# Mutating a minibinder against a bacterial molybdenum cofactor carrier

The target is a molybdenum cofactor carrier from bacteria.

Target sequence: MTLPLRRVISGGQTGVDRGALDAAIAASFPHGGMCPRERRAEDGPIPERYDLTESGSPEYPIRTERNVADADATLILTVGAPTGGTRLTVSIARRLARPLRIVDLDEDGEAAADVVAWIHETGIGILNVAGPRESGVPGIAERAEAFMSDVLARLGDPIP

Starting minibinder: NEELMEHIEDLLDMFQDFLKDSVVQAKAKGKKGPSGPSEEEVKEFLKWMVRMIKEFIAELEAQ

Predicted starting complex, target first:
């Protein structure tokens, strides 16, 4: 029997990172992750309600590599093709041979159901979630929160 | 070729974001006057960029 998902982690940045953590918190689901030294993010220090550990480094990529390495798999939520720091996350996951799933939030269908199936089939206990910062794709945090809330709700259902 | 240019653009964008976010971080801490990353923070970021460039070069040489 594969163990269920136990924790959602991210880097705590605005956008997808924050949306994923907000979804977990709203669902009373364990969350965590590595953030930069001094809880750096584009909107200032990351609020203390996010249970994050500082990497000791101010650079975003250092904590990104740690989160990919510390997780069983990485889920990318994006609009269009990954760019910038999101593309770096894809590169790190490939280099570290970690399972990777990319979801374009503008595509329709059963993406959340597909992610749930992937989590079960892969046996993912710790899921890293990454994607654009809020300034790069305005509104993405709310969309990521909605998507991850759907995923977490489905994971609470009996396996079909 | 196009992939290399994308990597370089990503590095530059990340450095620019690092600089911009450092100003916001300093203001949130209540610091006045010119704000930005400390000398040590810049050195750490530059060391990371050098590592990434070396990795890009190694990938090109392996092709």
């Amino acid at each position: 029997m594969t163990l269920p998902l136990r924790r959602v982690i991210s880097g705590g940045q605005t956008g997808v990172d924050r949306g994923a953590l907000d979804a977990a918190i709203a669902a009373s689901f364990p969350h965590g992750g590595m953030c930069p030294r001094e809880r750096r993010a584009e909107d200032g220090p990351i609020p203390e309600r996010y249970d994050l550990t500082e990497s000791g480094s101010p650079e975003y990529p250092i904590r990104t590599e740690r989160n990919v390495a510390d997780a069983d798999a990485t889920l990318i939520l994006t609009v269009g093709a990954p760019t910038g720091g999101t593309r770096l996350t894809v590169s790190i996951a490939r280099r570290l041979a970690r399972p990777l799933r990319i979801v374009d939030l503008d595509e329709d269908g059963e993406a959340a159901a597909d992610v749930v199936a992937w989590i079960h089939e892969t046996g993912i206990g710790i899921l890293n979630v990454a994607g654009p910062r809020e300034s790069g794709v305005p509104g993405i945090a709310e969309r990521a929160e909605a998507f991850m809330s759907d995923v977490l709700a489905r994971l609470g259902d009996p396996i079909p | 070729n196009e992939e290399l240019m994308e990597h370089i653009e990503d590095l530059l964008d990340m450095f620019q974001d690092f600089l911009k976010d450092s100003v916001v971080q300093a203001k949130a801490k209540g610091k006045k006057g010119p704000s930005g990353p400390s000398e040590e923070e810049v050195k750490e970021f530059l060391k990371w960029m050098v590592r990434m460039i070396k990795e890009f070069i190694a990938e090109l040489e392996a092709q």

Every structure and every effect on binding described here is a computer prediction, with nothing measured in the lab.

1. Real talk, is tyrosine in place of the binder's Phe45 bad news for binding? Phe45, on the second helix, rests against the target's Glu59 and shares a backbone hydrogen bond with it. The predicted news is neutral, so the parent sequence stays. Tyrosine keeps both contacts, and its extra hydroxyl appears to add nothing.

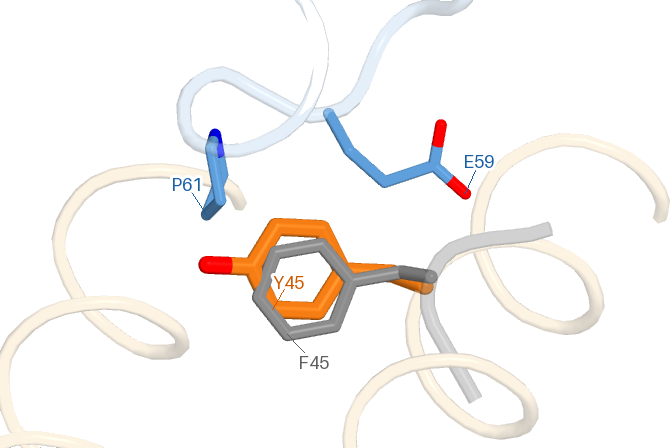
Tyrosine in place of Phe45 near the target's Glu59 and Pro61, with the old side chain gray, the new one orange and target residues blue. In every panel, a dashed line is a polar contact in that particular model; the description keeps to bonds found in a majority of the models.

2. Do tyrosine in place of Val24, asparagine in place of Ala28 and arginine in place of Glu44 make a better, worse or equivalent binder? Val24 and Ala28, on the first helix, touch the target's Asp43 and Pro45, while Glu44 forms a salt bridge with its Arg37. A worse binder is predicted, with no reliable pose. Placing arginine beside Arg37 could cause repulsion, but the other mutations may matter as much.

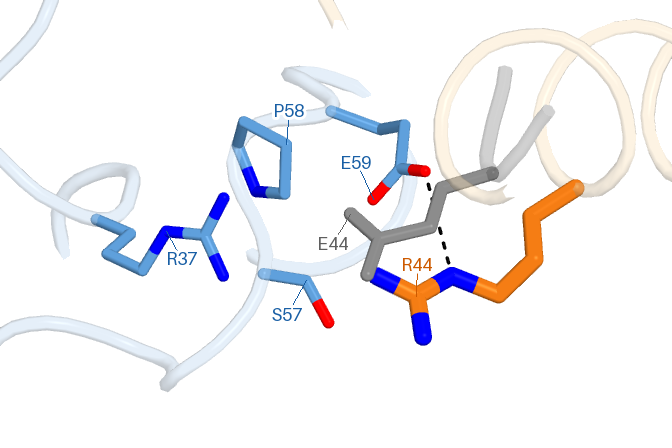
Arginine in place of Glu44, with the target's Arg37, Pro58 and Glu59.

3. Is a variant with aspartate in place of Glu6, methionine in place of Asp17 and lysine in place of Glu55 worth pursuing? Glu6 and Asp17 pair with the target's Arg87 and Arg133; Glu55 has no lasting contact. No, it is predicted to bind far worse, and its placement is uncertain. Losing two negative charges and adding a positive one probably suits this arginine-rich surface poorly.

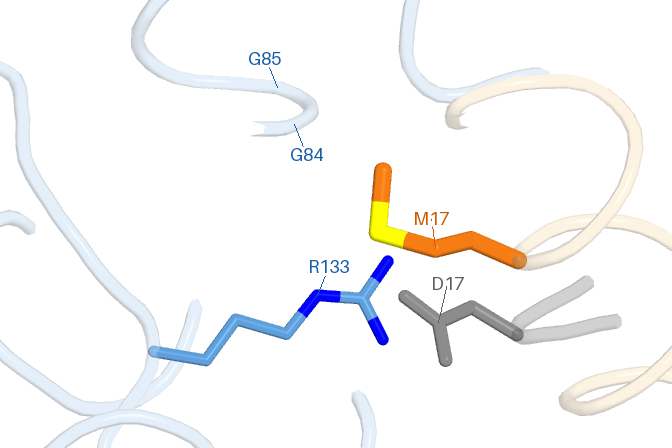
Methionine in place of Asp17, with the target's Gly84, Gly85 and Arg133.

4. With histidine in place of Gln25 and aspartate in place of Phe45, does the binder hold on as well as before? Gln25 hydrogen-bonds to the backbone of the target's Glu38 and lies against Arg40 and Pro45, while Phe45 meets the target's Glu59. No, the modelled hold is much weaker, and no trustworthy pose emerges. One plausible cause is the new aspartate facing that glutamate, though histidine may contribute.

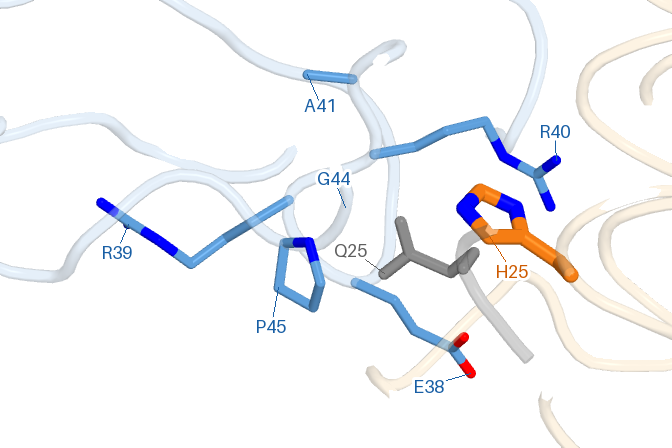
Histidine in place of Gln25, overlaid on the parent pose beside the target's Glu38, Arg40 and Pro45.

5. Are aspartate in place of Glu41 and phenylalanine in place of Trp48 bad news? Glu41 bridges the target's Arg37 and Arg40, and Trp48 sits against its Pro61 and Leu88. No, predicted binding is about level, and the parent sequence stands. Asp41 still reaches both arginines, and Phe48 touches Pro61 and Ile62. Preserving charge and aromatic character seems sufficient, even though the binder's Glu44 loses its salt bridge.

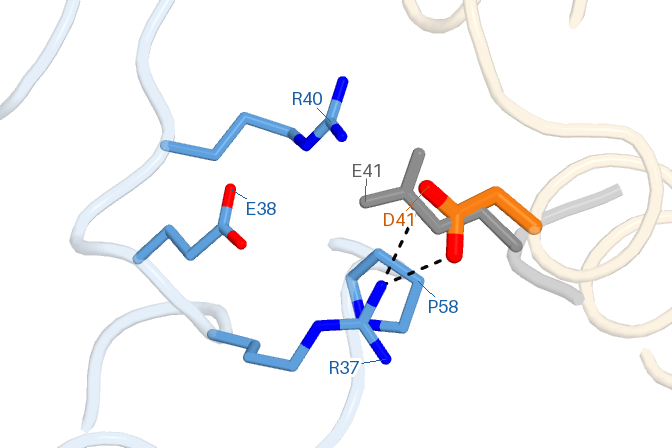
Aspartate in place of Glu41, with the target's Arg37, Glu38, Arg40 and Pro58.

6. Better, worse or equivalent: tyrosine in place of Ser22, aspartate in place of Glu41 and glutamine in place of Glu44? Ser22 hydrogen-bonds to the target's Arg40, and the glutamates pair with Arg37, Glu41 also with Arg40. Worse, the prediction says, with no dependable pose. Asp41 was tolerated in step 5, so suspicion falls on the bulky ring at 22 or the lost charge at 44.

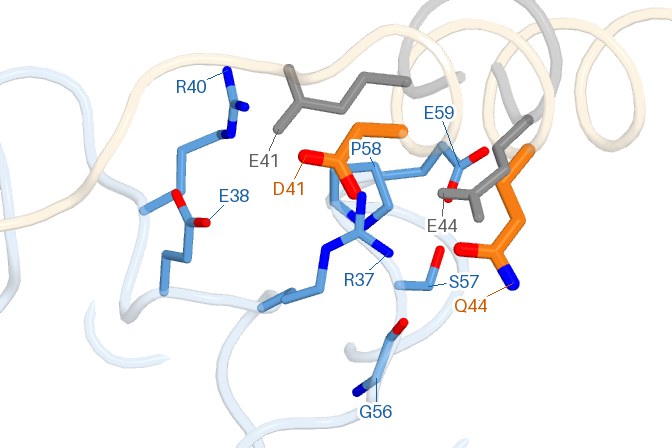
Aspartate in place of Glu41 and glutamine in place of Glu44, overlaid on the parent pose near the target's Arg37, Arg40 and Pro58.

7. Is it worth pursuing glutamate in place of Met14, glutamate in place of Gln16 and leucine in place of Gln25? Met14 only grazes the target's Pro61, Gly85 and Leu88, Gln16 has no regular partner, and Gln25 bonds to the target's Glu38 backbone. Yes, this variant is predicted to bind better and becomes the parent sequence. Glu14 settles against all three residues and hydrogen-bonds to the Gly85 backbone, Leu25 lies against Glu38 and Pro45, and Glu16 stays clear of the target. The binder's Asp10 and Leu11 also reach the target's Leu88. A closer fit along the first helix may explain the gain, though no single mutation can claim it.

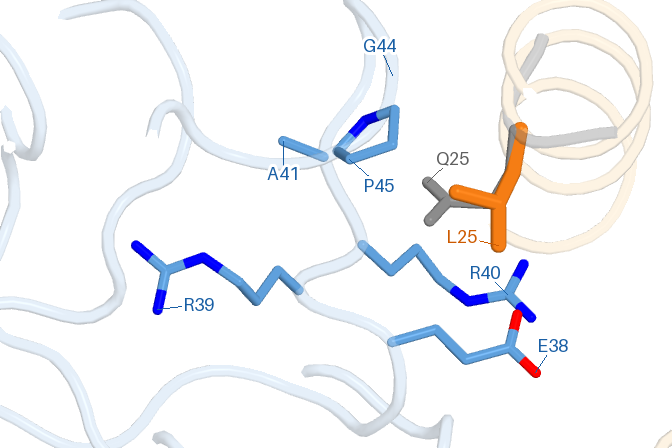
Leucine in place of Gln25, with the target's Glu38, Arg40 and Pro45.

8. Does the binder hold on as well with tyrosine in place of His7 and valine in place of Phe45? His7 just brushes the target's Leu88, and Phe45 leans on its Glu59. Yes, and the predicted hold is even better, so both mutations carry forward. Tyr7 now rests on Leu88. Val45 drops the backbone hydrogen bond but still touches Glu59, as the binder's Trp48 now does. The larger ring may cover the greasy leucine better, or the smaller valine may let the second helix settle.

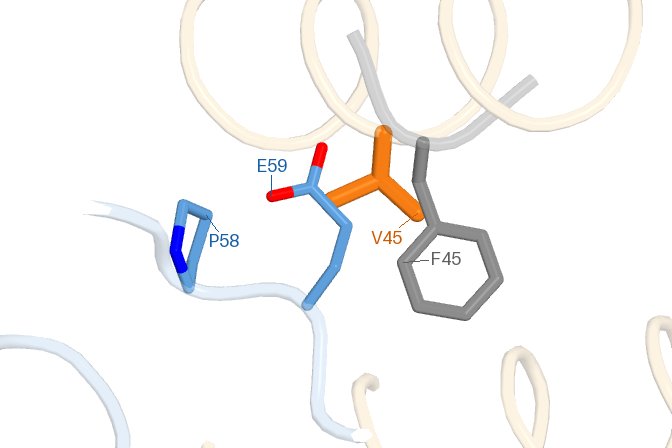
Valine in place of Phe45, with the target's Pro58 and Glu59.

9. Do leucine in place of Glu6 and methionine in place of Glu44 spell trouble? These glutamates form salt bridges with the target's Arg87 and Arg37, respectively. Yes, predicted binding suffers. Leu6 still touches Arg87 and Met44 touches the target's Pro58, but neither can pair with a charge. Swapping two acids for greasy side chains at once may be the problem; their separate costs are unknown.

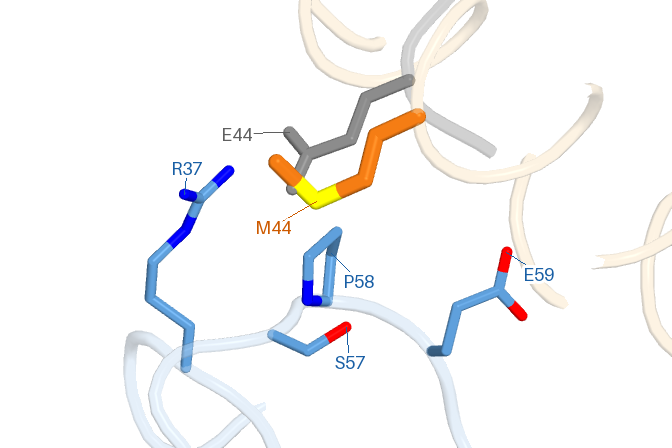
Methionine in place of Glu44, with the target's Arg37, Pro58 and Glu59.

10. How does phenylalanine in place of the binder's Glu59 compare: better, worse or equivalent? This glutamate, late in the second helix, makes a salt bridge with the target's Arg95. The model gives a better binder, which becomes the parent sequence. Phe59 lies against both Arg94 and Arg95, likely because a flat ring suits arginine's long stem and planar, charged tip. The binder also gains contacts from Glu3 to Arg94, Tyr7 to Ser91 and Leu11 to Pro61.

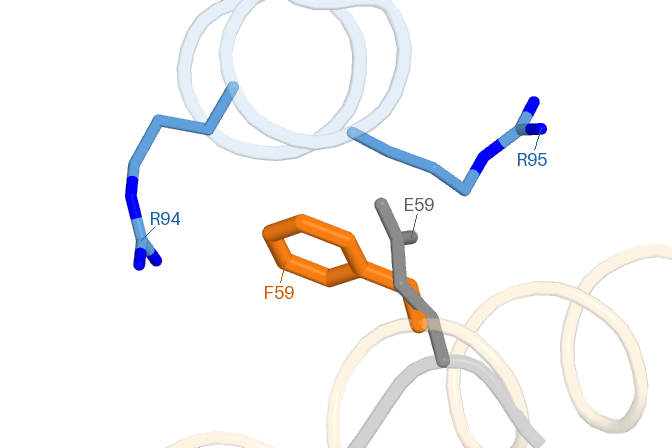
Phenylalanine in place of Glu59 beside the target's Arg94 and Arg95, with the old binder overlaid on the new pose.

11. Is a variant with isoleucine in place of Glu6, glutamate in place of Lys31 and glutamate in place of Phe59 worth pursuing? Glu6 pairs with the target's Arg87, Lys31 sits in a loop with no steady partner, and Phe59 covers the target's Arg94 and Arg95. No, it is expected to bind worse. Ile6 touches Arg87 without a salt bridge, Glu31 finds no partner, and the restored glutamate at 59 scarcely reaches Arg95. The contacts gained in step 10 vanish, pointing to the missing ring as a likely cause.

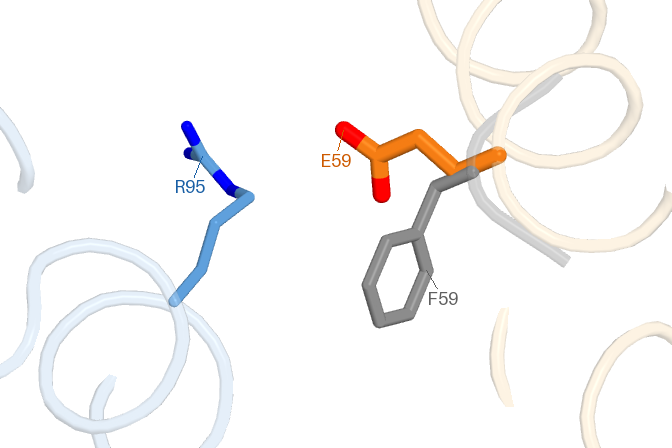
Glutamate in place of Phe59 near the target's Arg95, with the old binder overlaid on the new pose.

12. Does the grip last with methionine in place of Glu14, methionine in place of Phe18 and glutamine in place of Glu55? In the parent sequence, Glu14 contacts the target's Pro61 and Gly85, Phe18 its Arg40 and Pro58, and Glu55 pairs with its Arg95. No, the predicted grip is far weaker. Met14 keeps both contacts and adds Tyr60, but Met18 loses Arg40 and Gln55 loses the salt bridge. Giving up a ring and two acids probably adds up.

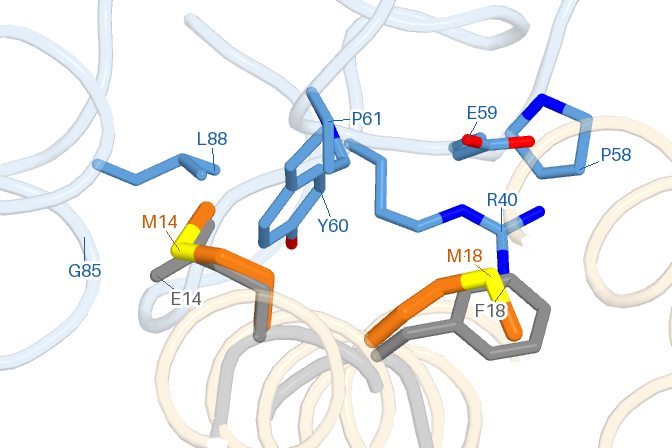
Methionines in place of Glu14 and Phe18, with the target's Arg40, Pro58, Tyr60, Pro61 and Gly85.

13. Real talk, does aspartate in place of Glu3 hurt? Glu3, near the binder's N-terminus, forms a salt bridge with the target's Arg94. No, the computed effect is about neutral, and Glu3 stays. Aspartate makes the same bridge, suggesting that either length of acid can reach.

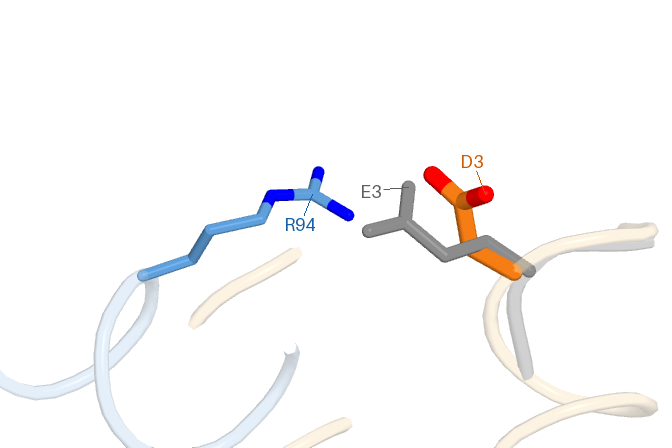
Aspartate in place of Glu3, with the target's Arg94.

14. What is the verdict on glutamate in place of Asp21, leucine in place of Val24 and methionine in place of Phe59? Asp21 nestles against the target's Ala41, Glu42 and Tyr60, hydrogen-bonding to the tyrosine and pairing with Arg133. Val24 touches the target's Asp43, and Phe59 its Arg94 and Arg95. A much worse binder is predicted. Glu21 pairs with Arg40 and Arg133 but gives up the close fit and hydrogen bond, Leu24 loses contact, and Met59 keeps only Arg95. Extra salt bridges apparently cannot make up for the lost fit.

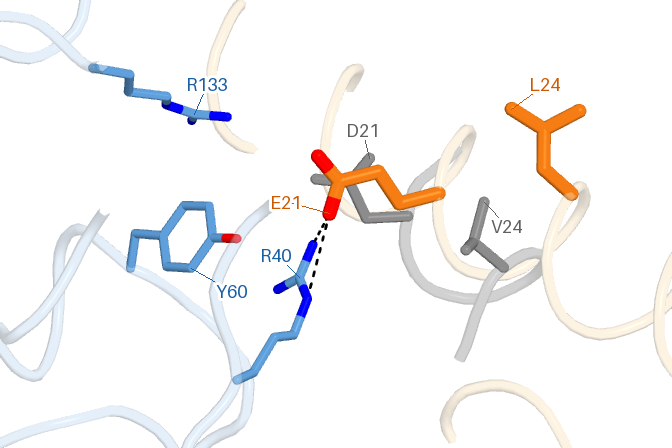
Glutamate in place of Asp21 and leucine in place of Val24, with the target's Arg40, Tyr60 and Arg133 and the old binder overlaid on the new pose.

15. Are glutamine in place of Glu6 and glutamate in place of Phe59 worth taking further? The old residues meet the target's Arg87 and its Arg94–Arg95 pair, respectively. No, predicted binding is worse. Gln6 still hydrogen-bonds to Arg87, but the glutamate at 59 hardly meets Arg95. The same neighboring contacts disappear as in step 11, again implicating the loss of phenylalanine.

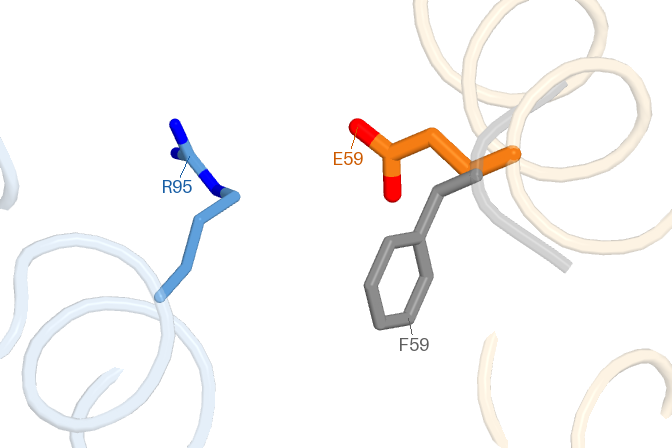
Glutamate in place of Phe59 beside the target's Arg95, with the old binder overlaid on the new pose.

16. Does the binder hold on as well with lysine in place of Glu3, aspartate in place of Glu14 and tyrosine in place of Leu25? Glu3 pairs with the target's Arg94, Glu14 touches its Pro61 and Gly85, and Leu25 its Glu38 and Pro45. No, it is predicted to hold far less well, and in a different pose. Lys3 and Tyr25 have no stable partners, while Asp14 pairs with the target's Arg87. Changing charge, reach and bulk along one helix may dislodge it, but the shift obscures individual effects.

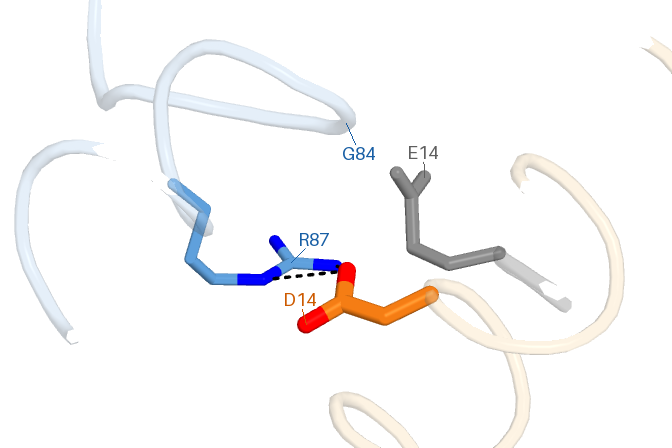
Aspartate in place of Glu14 near the target's Gly84 and Arg87, with the old binder overlaid on the new pose.

17. Are tyrosine in place of Glu6, glutamate in place of Asp21 and glutamine in place of Trp48 bad news? Glu6 pairs with the target's Arg87, Asp21 bonds to its Tyr60 and Arg133, and Trp48 lies on its Glu59 and Ile62. Yes, predicted binding falls sharply, leaving no credible pose. Both variants with Glu21 fare badly, hinting that this site needs the shorter acid, though losing the ring at 48 could also be costly.

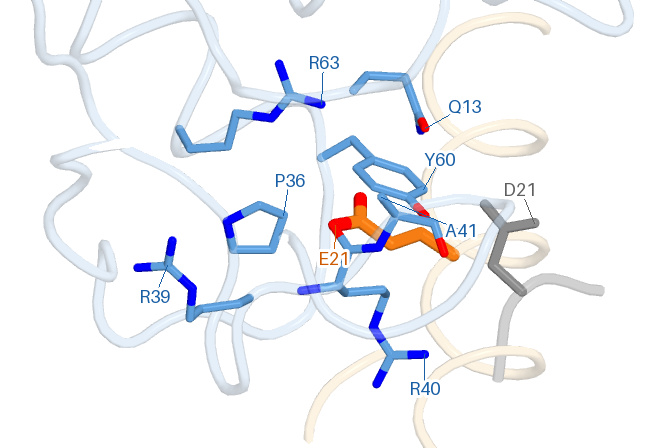
Glutamate in place of Asp21, overlaid on the parent pose near the target's Arg40, Ala41 and Tyr60.

18. Does arginine in place of Glu6 give a better, worse or equivalent binder? Glu6 lies against the target's Arg87 and forms a salt bridge with it. The prediction is roughly equivalent, so the parent sequence is kept. Arg6 still touches Arg87 despite their like charges. The bridge therefore looks dispensable, perhaps because the binder's Asp10 also pairs with Arg87, and earlier losses involving position 6 may owe more to the accompanying mutations.

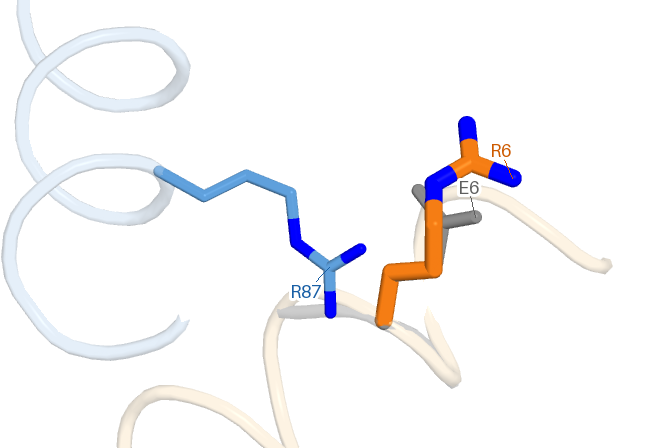
Arginine in place of Glu6, with the target's Arg87.

The best design overall comes from step 10 and carries Tyr7, Glu14, Glu16, Leu25, Val45 and Phe59. It is predicted to bind far better than the starting minibinder, with a confidently modelled interface.

Final sequence: NEELMEYIEDLLDEFEDFLKDSVVLAKAKGKKGPSGPSEEEVKEVLKWMVRMIKEFIAFLEAQ

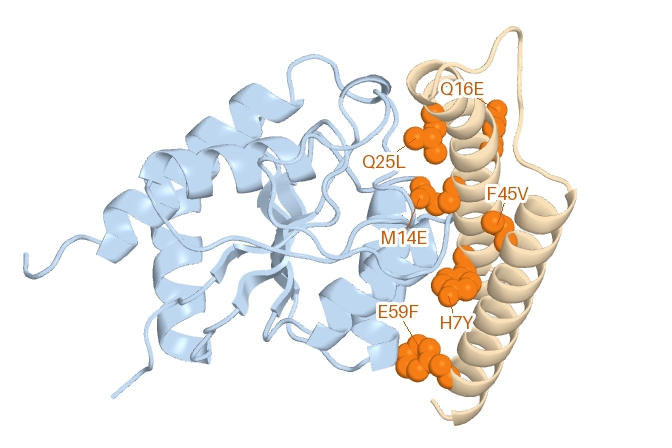
The final complex, with the target pale blue, the binder pale orange and side chains that differ from the start as orange spheres.

So what does this target want? The predictions favor a binder that meets its arginines with acids: Glu3 for the target's Arg94, Asp10 for Arg87, Asp17 and Asp21 for Arg133, Glu41 for Arg40, Glu44 for Arg37 and Glu55 for Arg95. Either acid appears to serve at binder positions 3 and 41, while position 21 seems to prefer aspartate and position 6 tolerates even arginine.

They also favor close packing. The clearest case is phenylalanine at binder position 59, against the target's Arg94 and Arg95, the only gain traced to a single mutation. The binder's Tyr7, Leu11 and Glu14 cover the patch formed by the target's Pro61, Gly85 and Leu88, and its Leu25 and Val45 fit against the target's Pro45 and Glu59, respectively. Rings at binder positions 18 and 48 look worth keeping.

The predictions argue against stripping several acids at once, placing an acid at binder position 45, adding bulk at 22 or 24, and putting rings at 25. These warnings come from combined mutations, so each is tentative on its own.